Side-chain substitutions in a nanobody designed against a PAS domain-containing protein

The target is a PAS domain-containing protein from Rhizobiaceae: MSRSDEERRRLDALYGPALPAGGNGIQPHEMSVSPRSRQKLDQRSAVGLADYLAQLLDLSLSNLFPEIFHLLWIVDEDGDLWFSVQEVIDGSAATIGILPKAVQARPLNLQKLGHPTLIGDQRKLGRIGGELVFDPNDPEGSGRSFCLTNASGRYGLRPGQRMEHLQAVAGKFAENGLHFWLDFQTPRH

The starting nanobody, numbered sequentially along its chain, is: QVQLVESGGGLVQAGGSLRLSCAASESLSSFFAMGWFRQAPGPEREFVATIFDYGGPTYYRNSVKGRFTISRDNAKNTVYLQMNNMKPEDTAVYYCAAIVLYLGGFITLQAYWGQGTQVTVSS

In silico complex, binder last:
Amino acid sequence: MSRSDEERRRLDALYGPALPAGGNGIQPHEMSVSPRSRQKLDQRSAVGLADYLAQLLDLSLSNLFPEIFHLLWIVDEDGDLWFSVQEVIDGSAATIGILPKAVQARPLNLQKLGHPTLIGDQRKLGRIGGELVFDPNDPEGSGRSFCLTNASGRYGLRPGQRMEHLQAVAGKFAENGLHFWLDFQTPRH
Amino acid sequence: QVQLVESGGGLVQAGGSLRLSCAASESLSSFFAMGWFRQAPGPEREFVATIFDYGGPTYYRNSVKGRFTISRDNAKNTVYLQMNNMKPEDTAVYYCAAIVLYLGGFITLQAYWGQGTQVTVSS
Repeated sequence: MSRSDEERRRLDALYGPALPAGGNGIQPHEMSVSPRSRQKLDQRSAVGLADYLAQLLDLSLSNLFPEIFHLLWIVDEDGDLWFSVQEVIDGSAATIGILPKAVQARPLNLQKLGHPTLIGDQRKLGRIGGELVFDPNDPEGSGRSFCLTNASGRYGLRPGQRMEHLQAVAGKFAENGLHFWLDFQTPRH
Repeated sequence: QVQLVESGGGLVQAGGSLRLSCAASESLSSFFAMGWFRQAPGPEREFVATIFDYGGPTYYRNSVKGRFTISRDNAKNTVYLQMNNMKPEDTAVYYCAAIVLYLGGFITLQAYWGQGTQVTVSS
């Protein structure tokens, strides 16, 4: 067994297999436009993310955070984690703004740079994707204000996804000093 | 850099109306969100109202819903707070705030505050 096969099996066990986008598939703009905020999770980008999250908390905007904060993440075929805020375009090749979680893009004639835009190659294969949201109400009382979910129509909520896959993603954040509580979601029929 | 100037505060009788203005030194489209906060004698500044970019949704503290309206005039770079049916508990210093998200390398959030304008509601 080659080293590449061993690594693939290791990643399959941690995050699940790398599969094409599910759901409604990939929109044409998602093949050609990348978010300006797209970053690979590493020690350096984790500092920037931690600072951003801390500033969100400092705003003291009670009752508004669930409706404004929206971070997308995905684990790619190589096991790298990519993240961005929810950016939008107006048919242009570049971001024109950042959409609050509660605001819908379609009535505004805006297009979201969704989860597929976080994958750099044309196959758009992903292992697991989801969101980071503000929710201070961890049922286990951890005191953590941000919740990691597998809520992605294209790369989350898959029948083969399990809690341990999301726990492995949380472990990747924790290796970089970021600690979130988890809300694992299953597909609904 | 971003400067916010509040105006329109003053004394009003209970049941009366007052309109606050917040003039920004930049186009309102530069801001992710703008809002109003207030501080009465006591420990904390409390949220009053917020308006988001994109002609966007408005949000209100429950105690002011139906009485207060946040709006904006993009041509004047100004956000307004229309306060109707005012009550003595609305007495506070009112602050305008603007939130900017910078997309460069790292995501950076910056909040800008005005100096505040006093609103006093007599019984």

All structures here are predicted, and the effect of each substitution is judged from a computed assessment of the interface, not from measurement.

The first trial changes Ile107 to Leu in the nanobody's CDR3, where isoleucine touches target Ser37, Tyr52 and Val85. The variant scores below the starting design, which remains the incumbent. Leucine retains only Tyr52, suggesting that shape matters here as well as hydrophobicity.

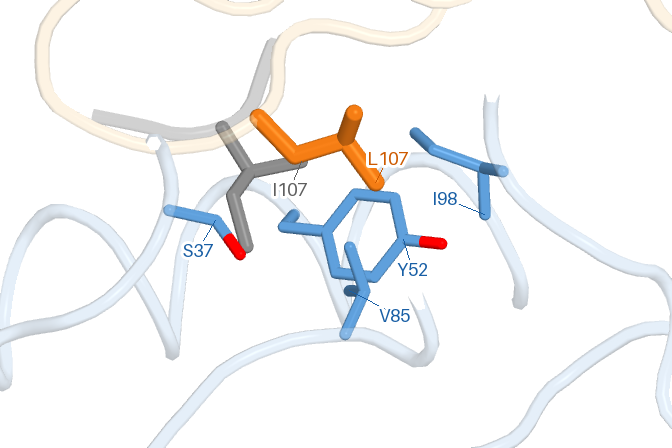
Ile107 to Leu, with the old side chain gray, the new one orange, and target Ser37, Tyr52, Val85 and Ile98 blue. Throughout, dashed lines are the polar contacts of just the one model drawn; the text follows the consensus of the predictions, so the two can differ.

In CDR2, Phe52 lies against target Ile68 and Pro100. Changing Phe52 to Asp scores below the incumbent. Aspartate finds no stable partner, and contacts with target Leu61, Val103 and Leu110 are lost elsewhere. A carboxylate is probably costly to bury against this nonpolar patch.

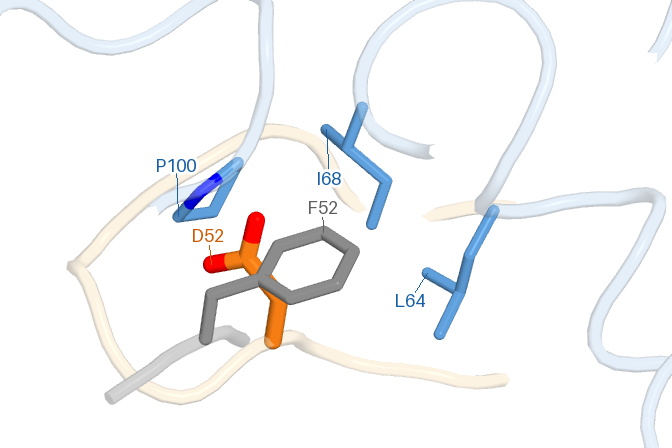
Phe52 to Asp, with target Leu64, Ile68 and Pro100.

Leu103 to Gln replaces a CDR3 residue that touches target Arg36 and Ile98 and forms a backbone hydrogen bond to Arg36. The result scores below the incumbent. Glutamine holds none of these contacts and the nanobody shifts on the target, so leucine may help anchor the loop.

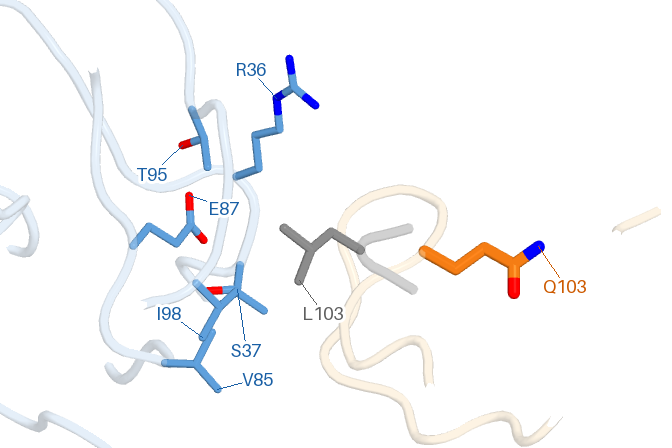
Leu103 to Gln, with target Arg36, Glu87 and Ile98.

The next trial changes Pro57 to Phe in CDR2, where proline meets target Val103. It scores level with the incumbent and is not retained. The ring reaches target Ala102 as well as Val103, but the extra contact apparently adds little.

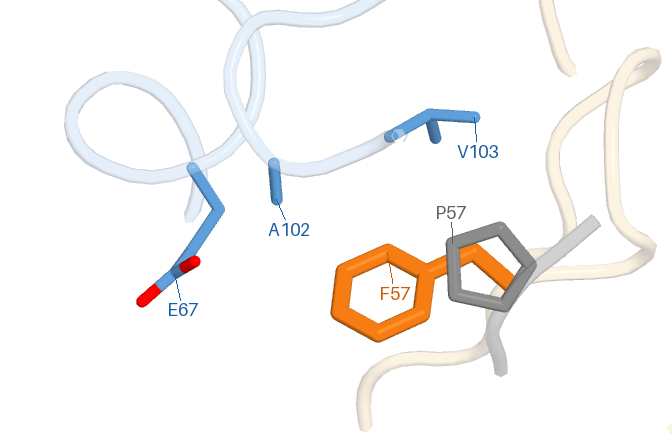
Pro57 to Phe, with target Glu67, Ala102 and Val103.

Two CDR3 substitutions follow together: Ile99 to Leu, beside target Leu59 and Leu61, and Phe106 to Val, beside target Arg44, Ser45 and Gly48. The pair scores about the same as the incumbent, which stays. Leu99 keeps only Leu59 and Val106 only Gly48, suggesting that the lost contacts are dispensable.

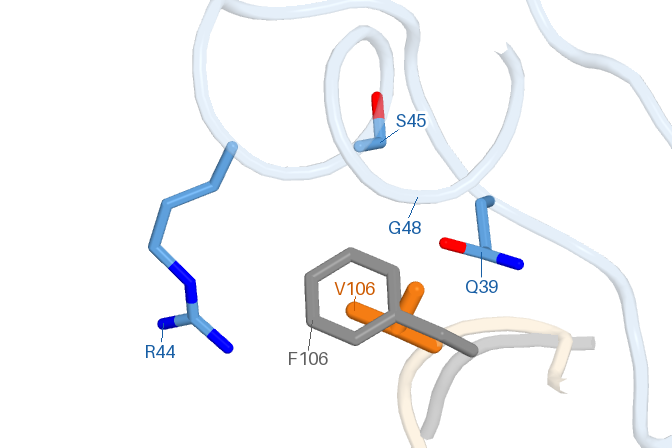
Phe106 to Val, with target Gln39, Arg44, Ser45 and Gly48.

Tyr102 to Asn and Gly104 to Asp jointly alter two CDR3 residues without persistent target contacts. The outcome is essentially unchanged, and neither is kept. Asn102 remains free of the target, while Asp104 forms a salt bridge with target Arg36, whose benefit may be offset by the cost of desolvating the charges.

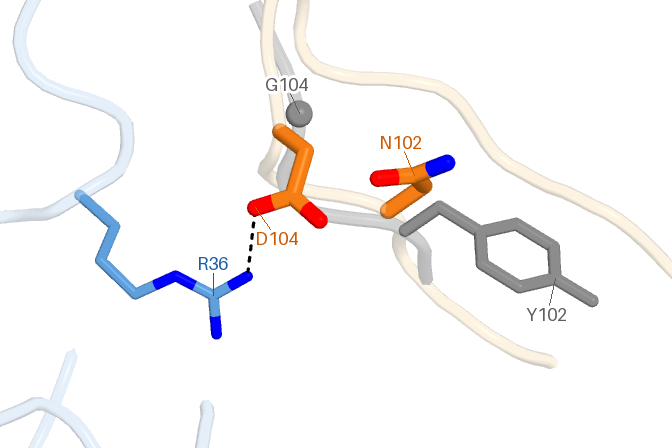
Tyr102 to Asn and Gly104 to Asp, with target Arg36.

Tyr54 in CDR2 rests on target Leu99, Leu108 and Leu110. With Tyr54 to Asp, the design scores below the incumbent. Aspartate makes no lasting contact, and nanobody Tyr59 loses its hydrogen bond to target Glu67. A short, charged side chain seems ill suited to these leucines.

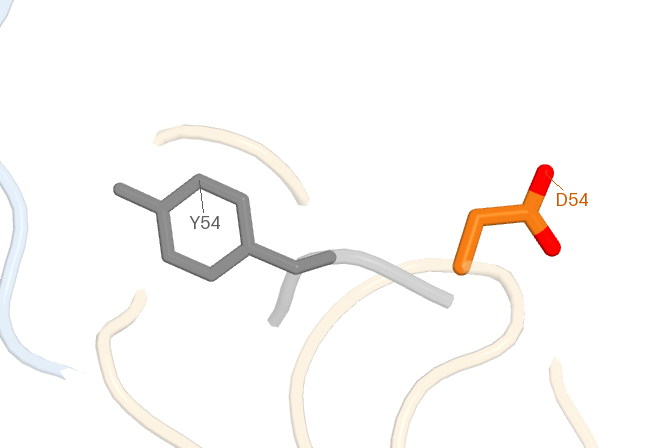
Tyr54 to Asp, with the earlier nanobody superimposed on the new pose.

Leu109 to Ile alters a CDR3 residue that contacts Tyr52, Gln55, Leu56 and Leu59 on a helical face of the target, with a backbone hydrogen bond to Gln55. The variant scores on a par with the incumbent and is set aside. Every contact persists, so either isomer appears to fit.

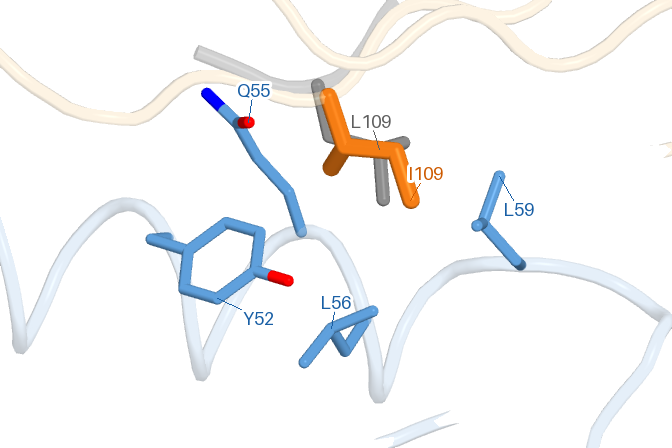
Leu109 to Ile, with target Tyr52, Gln55, Leu56 and Leu59.

Ile99 to His is then combined with Ile107 to Gln. The former isoleucine touches target Leu59 and Leu61, the latter target Ser37, Tyr52 and Val85. This design scores far below the incumbent. No reliable pose emerges, so new contacts cannot be assigned. Added polarity at two largely hydrophobic sites is a plausible cause, though the substitutions cannot be separated.

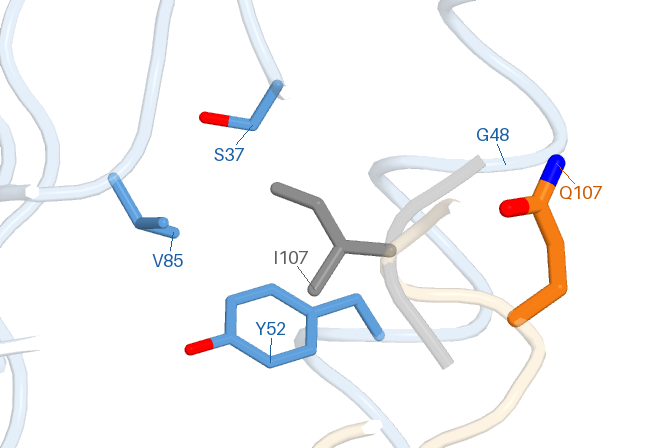
Ile107 to Gln, overlaid on the earlier pose, with target Ser37, Gly48, Tyr52 and Val85.

Tyr54 to Ile revisits the CDR2 residue lying on target Leu99, Leu108 and Leu110. It scores above the incumbent and is carried forward. Isoleucine settles against target Gly97, Leu99 and Pro100, although nanobody Phe32 loses touch with target Ile68 and Pro100. A compact nonpolar group probably suits this surface better than a phenol or a carboxylate.

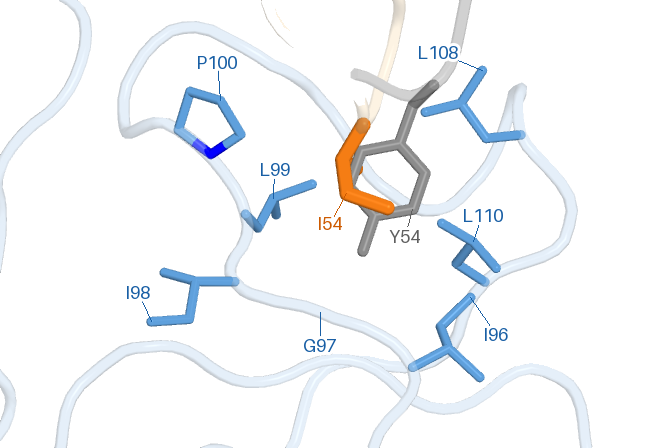
Tyr54 to Ile, with target Gly97, Leu99, Pro100, Leu108 and Leu110.

On this background, Ile107 to Tyr replaces the side chain touching target Ser37, Tyr52 and Val85. The two designs score alike, and isoleucine stays. Tyrosine preserves those contacts and adds target Ile98. Given the leucine result, spanning this patch may matter more than side-chain size.

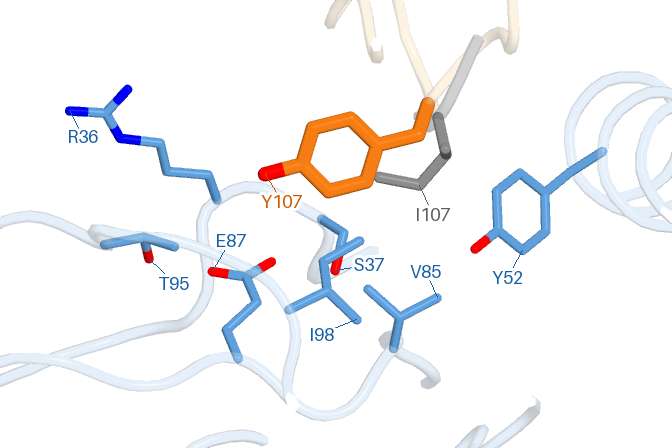
Ile107 to Tyr, with target Ser37, Tyr52, Val85 and Ile98.

Nanobody Leu109 now contacts target Tyr52, Gln55 and Leu56 and retains its backbone hydrogen bond. Changing Leu109 to Asn scores far below the incumbent. Asparagine still touches Tyr52 and hydrogen-bonds to Gln55, but loses Leu56. Polar bonding apparently cannot replace hydrophobic packing on this helix.

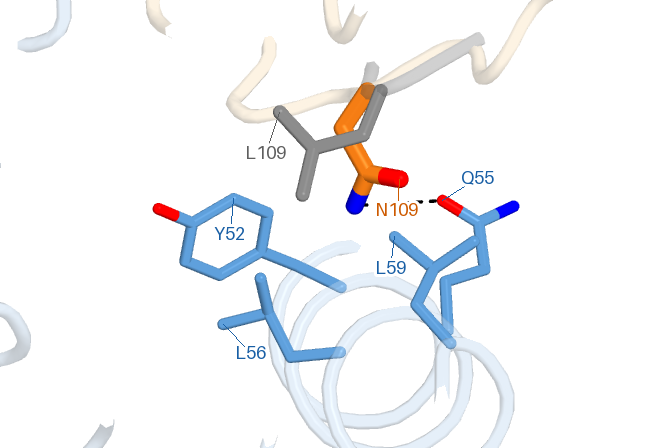
Leu109 to Asn, with target Tyr52, Gln55, Leu56 and Leu59.

The next trial pairs Phe52 to Asp with Phe106 to Gly. In the incumbent, Phe52 touches target Ile68, while Phe106 lies among target Ser37, Gln39, Leu49, Tyr52, Phe83 and Val85. Together they score below the incumbent. Asp52 meets target Lys101 instead, Gly106 only grazes Ser37 and Gln39, and nanobody Ile54 loses target Leu99. Aspartate is the likelier cause, having been unfavorable alone.

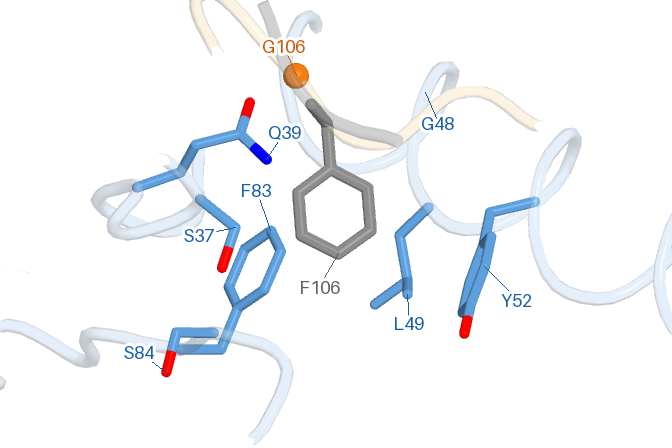
Phe106 to Gly in the double variant, with target Ser37, Gln39, Leu49, Tyr52 and Phe83.

Phe106 to Gly is then made alone, removing the ring from the same target residues. This variant scores above the incumbent and replaces it, which implicates Asp52 in the preceding trial. Glycine merely brushes target Ser37 and Gln39, while nanobody Ile54 gains target Leu110. The local contacts do not explain the improvement, though glycine may let CDR3 settle with less strain.

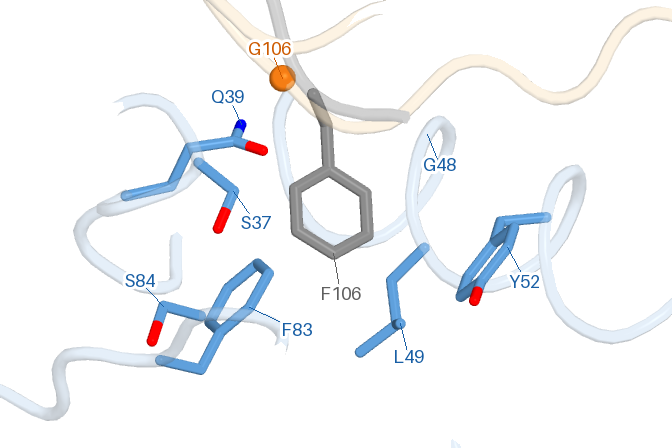
Phe106 to Gly alone, with target Ser37, Gln39, Leu49, Tyr52 and Phe83.

Phe52 to Val, at target Ile68 and Pro100, is combined with Leu109 to Ile, at target Tyr52, Gln55, Leu56 and Leu59. Scoring level with the incumbent, the pair is not adopted. Val52 keeps both partners, while Ile109 loses Leu56. An aromatic ring therefore seems unnecessary at nanobody position 52.

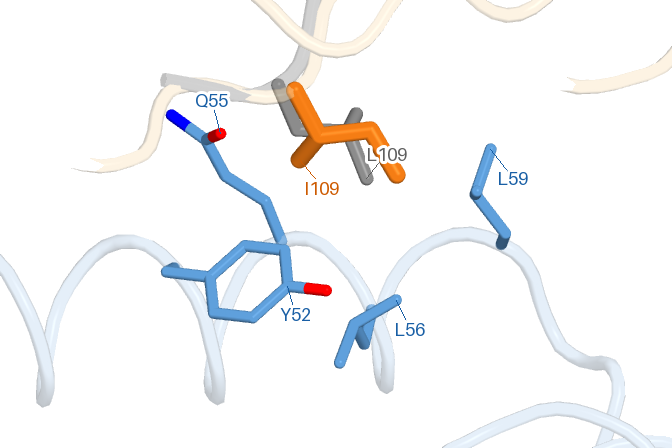
Leu109 to Ile in the double variant, with target Tyr52, Gln55, Leu56 and Leu59.

Phe52 to Ile comes next, together with Leu101 to Ile in CDR3. The phenylalanine touches target Ile68 and Pro100, and the leucine target Tyr52 and Ile98. The design scores above the incumbent, and both substitutions are carried forward. Each isoleucine keeps its predecessor's partners, so a subtler improvement in fit may be responsible, and neither can be credited alone.

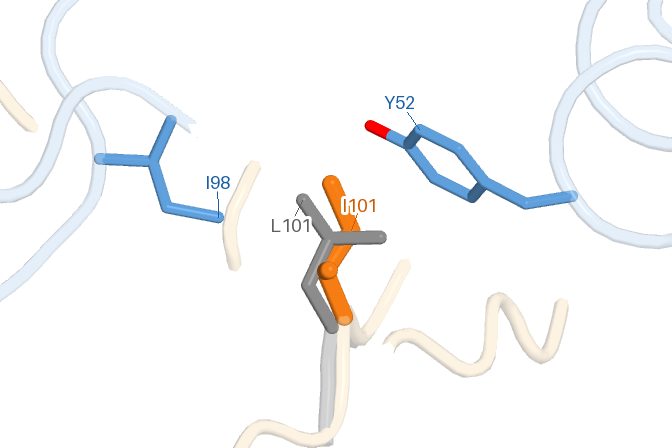
Leu101 to Ile, with target Tyr52 and Ile98.

Ile101 to Leu, beside target Tyr52 and Ile98, is then paired with Leu109 to Trp, beside target Tyr52, Gln55, Leu56 and Leu59. The combination scores far below the incumbent. Both residues lose Tyr52, and Trp109 also gives up Leu56 and the backbone hydrogen bond to Gln55. Since earlier incumbents carry Leu101, the bulky indole is the likelier problem, although its effect is not isolated.

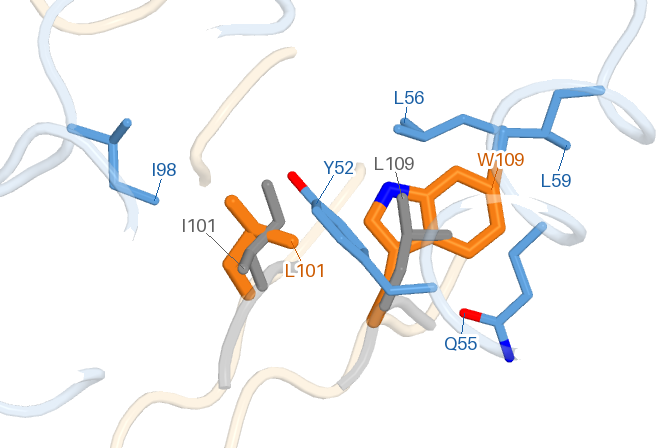
Ile101 to Leu and Leu109 to Trp, with target Tyr52, Gln55, Leu56, Leu59 and Ile98.

Gly106 to Asn adds a side chain where the nanobody only skims target Ser37 and Gln39. It scores about even with the incumbent, so glycine remains. Asparagine hydrogen-bonds to Gln39 and touches target Gly48, gains that may be balanced by reduced backbone freedom.

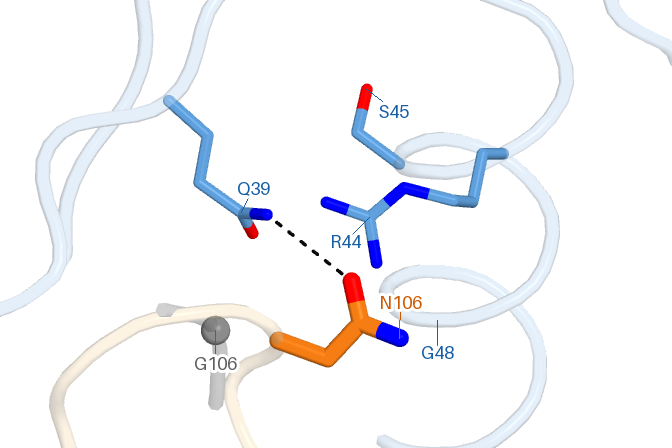
Gly106 to Asn, with target Gln39, Arg44, Ser45 and Gly48.

The best design overall carries Phe52 to Ile, Tyr54 to Ile, Leu101 to Ile and Phe106 to Gly. It scores far above the starting nanobody and has a confidently predicted interface. Its sequence is: QVQLVESGGGLVQAGGSLRLSCAASESLSSFFAMGWFRQAPGPEREFVATIIDIGGPTYYRNSVKGRFTISRDNAKNTVYLQMNNMKPEDTAVYYCAAIVIYLGGGITLQAYWGQGTQVTVSS

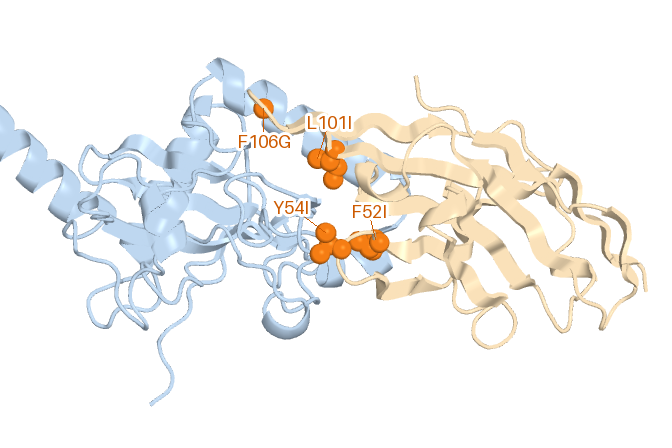
The final complex, with the target pale blue, the nanobody pale orange and the substituted side chains as orange spheres.

The predictions favor a binder that covers this target's hydrophobic patches with well-fitting nonpolar side chains. In CDR2, they favor compact, branched residues at position 52, against target Ile68 and Pro100, and at position 54, against the target stretch from Ile96 to Pro100. In CDR3, they favor Ile101 against target Tyr52 and Ile98, Leu103 against target Arg36 and Ile98, isoleucine or tyrosine at 107 spanning target Ser37, Tyr52 and Val85, and leucine or isoleucine at 109 on the helix bearing target Gln55 and Leu56. Nanobody Phe32, Phe37, Phe47 and Tyr59 cover target Leu61, Leu64 and Ile68 between them, but remain untested.

The predictions disfavor aspartate at nanobody position 52 or 54, polar amides at 103 or 109, leucine at 107, polar residues at 99 and 107 together, and probably tryptophan at 109. Position 106 fares better with glycine, which asparagine matches, than with phenylalanine. Added contacts at 57 and 104, even a salt bridge, bring no evident predicted advantage.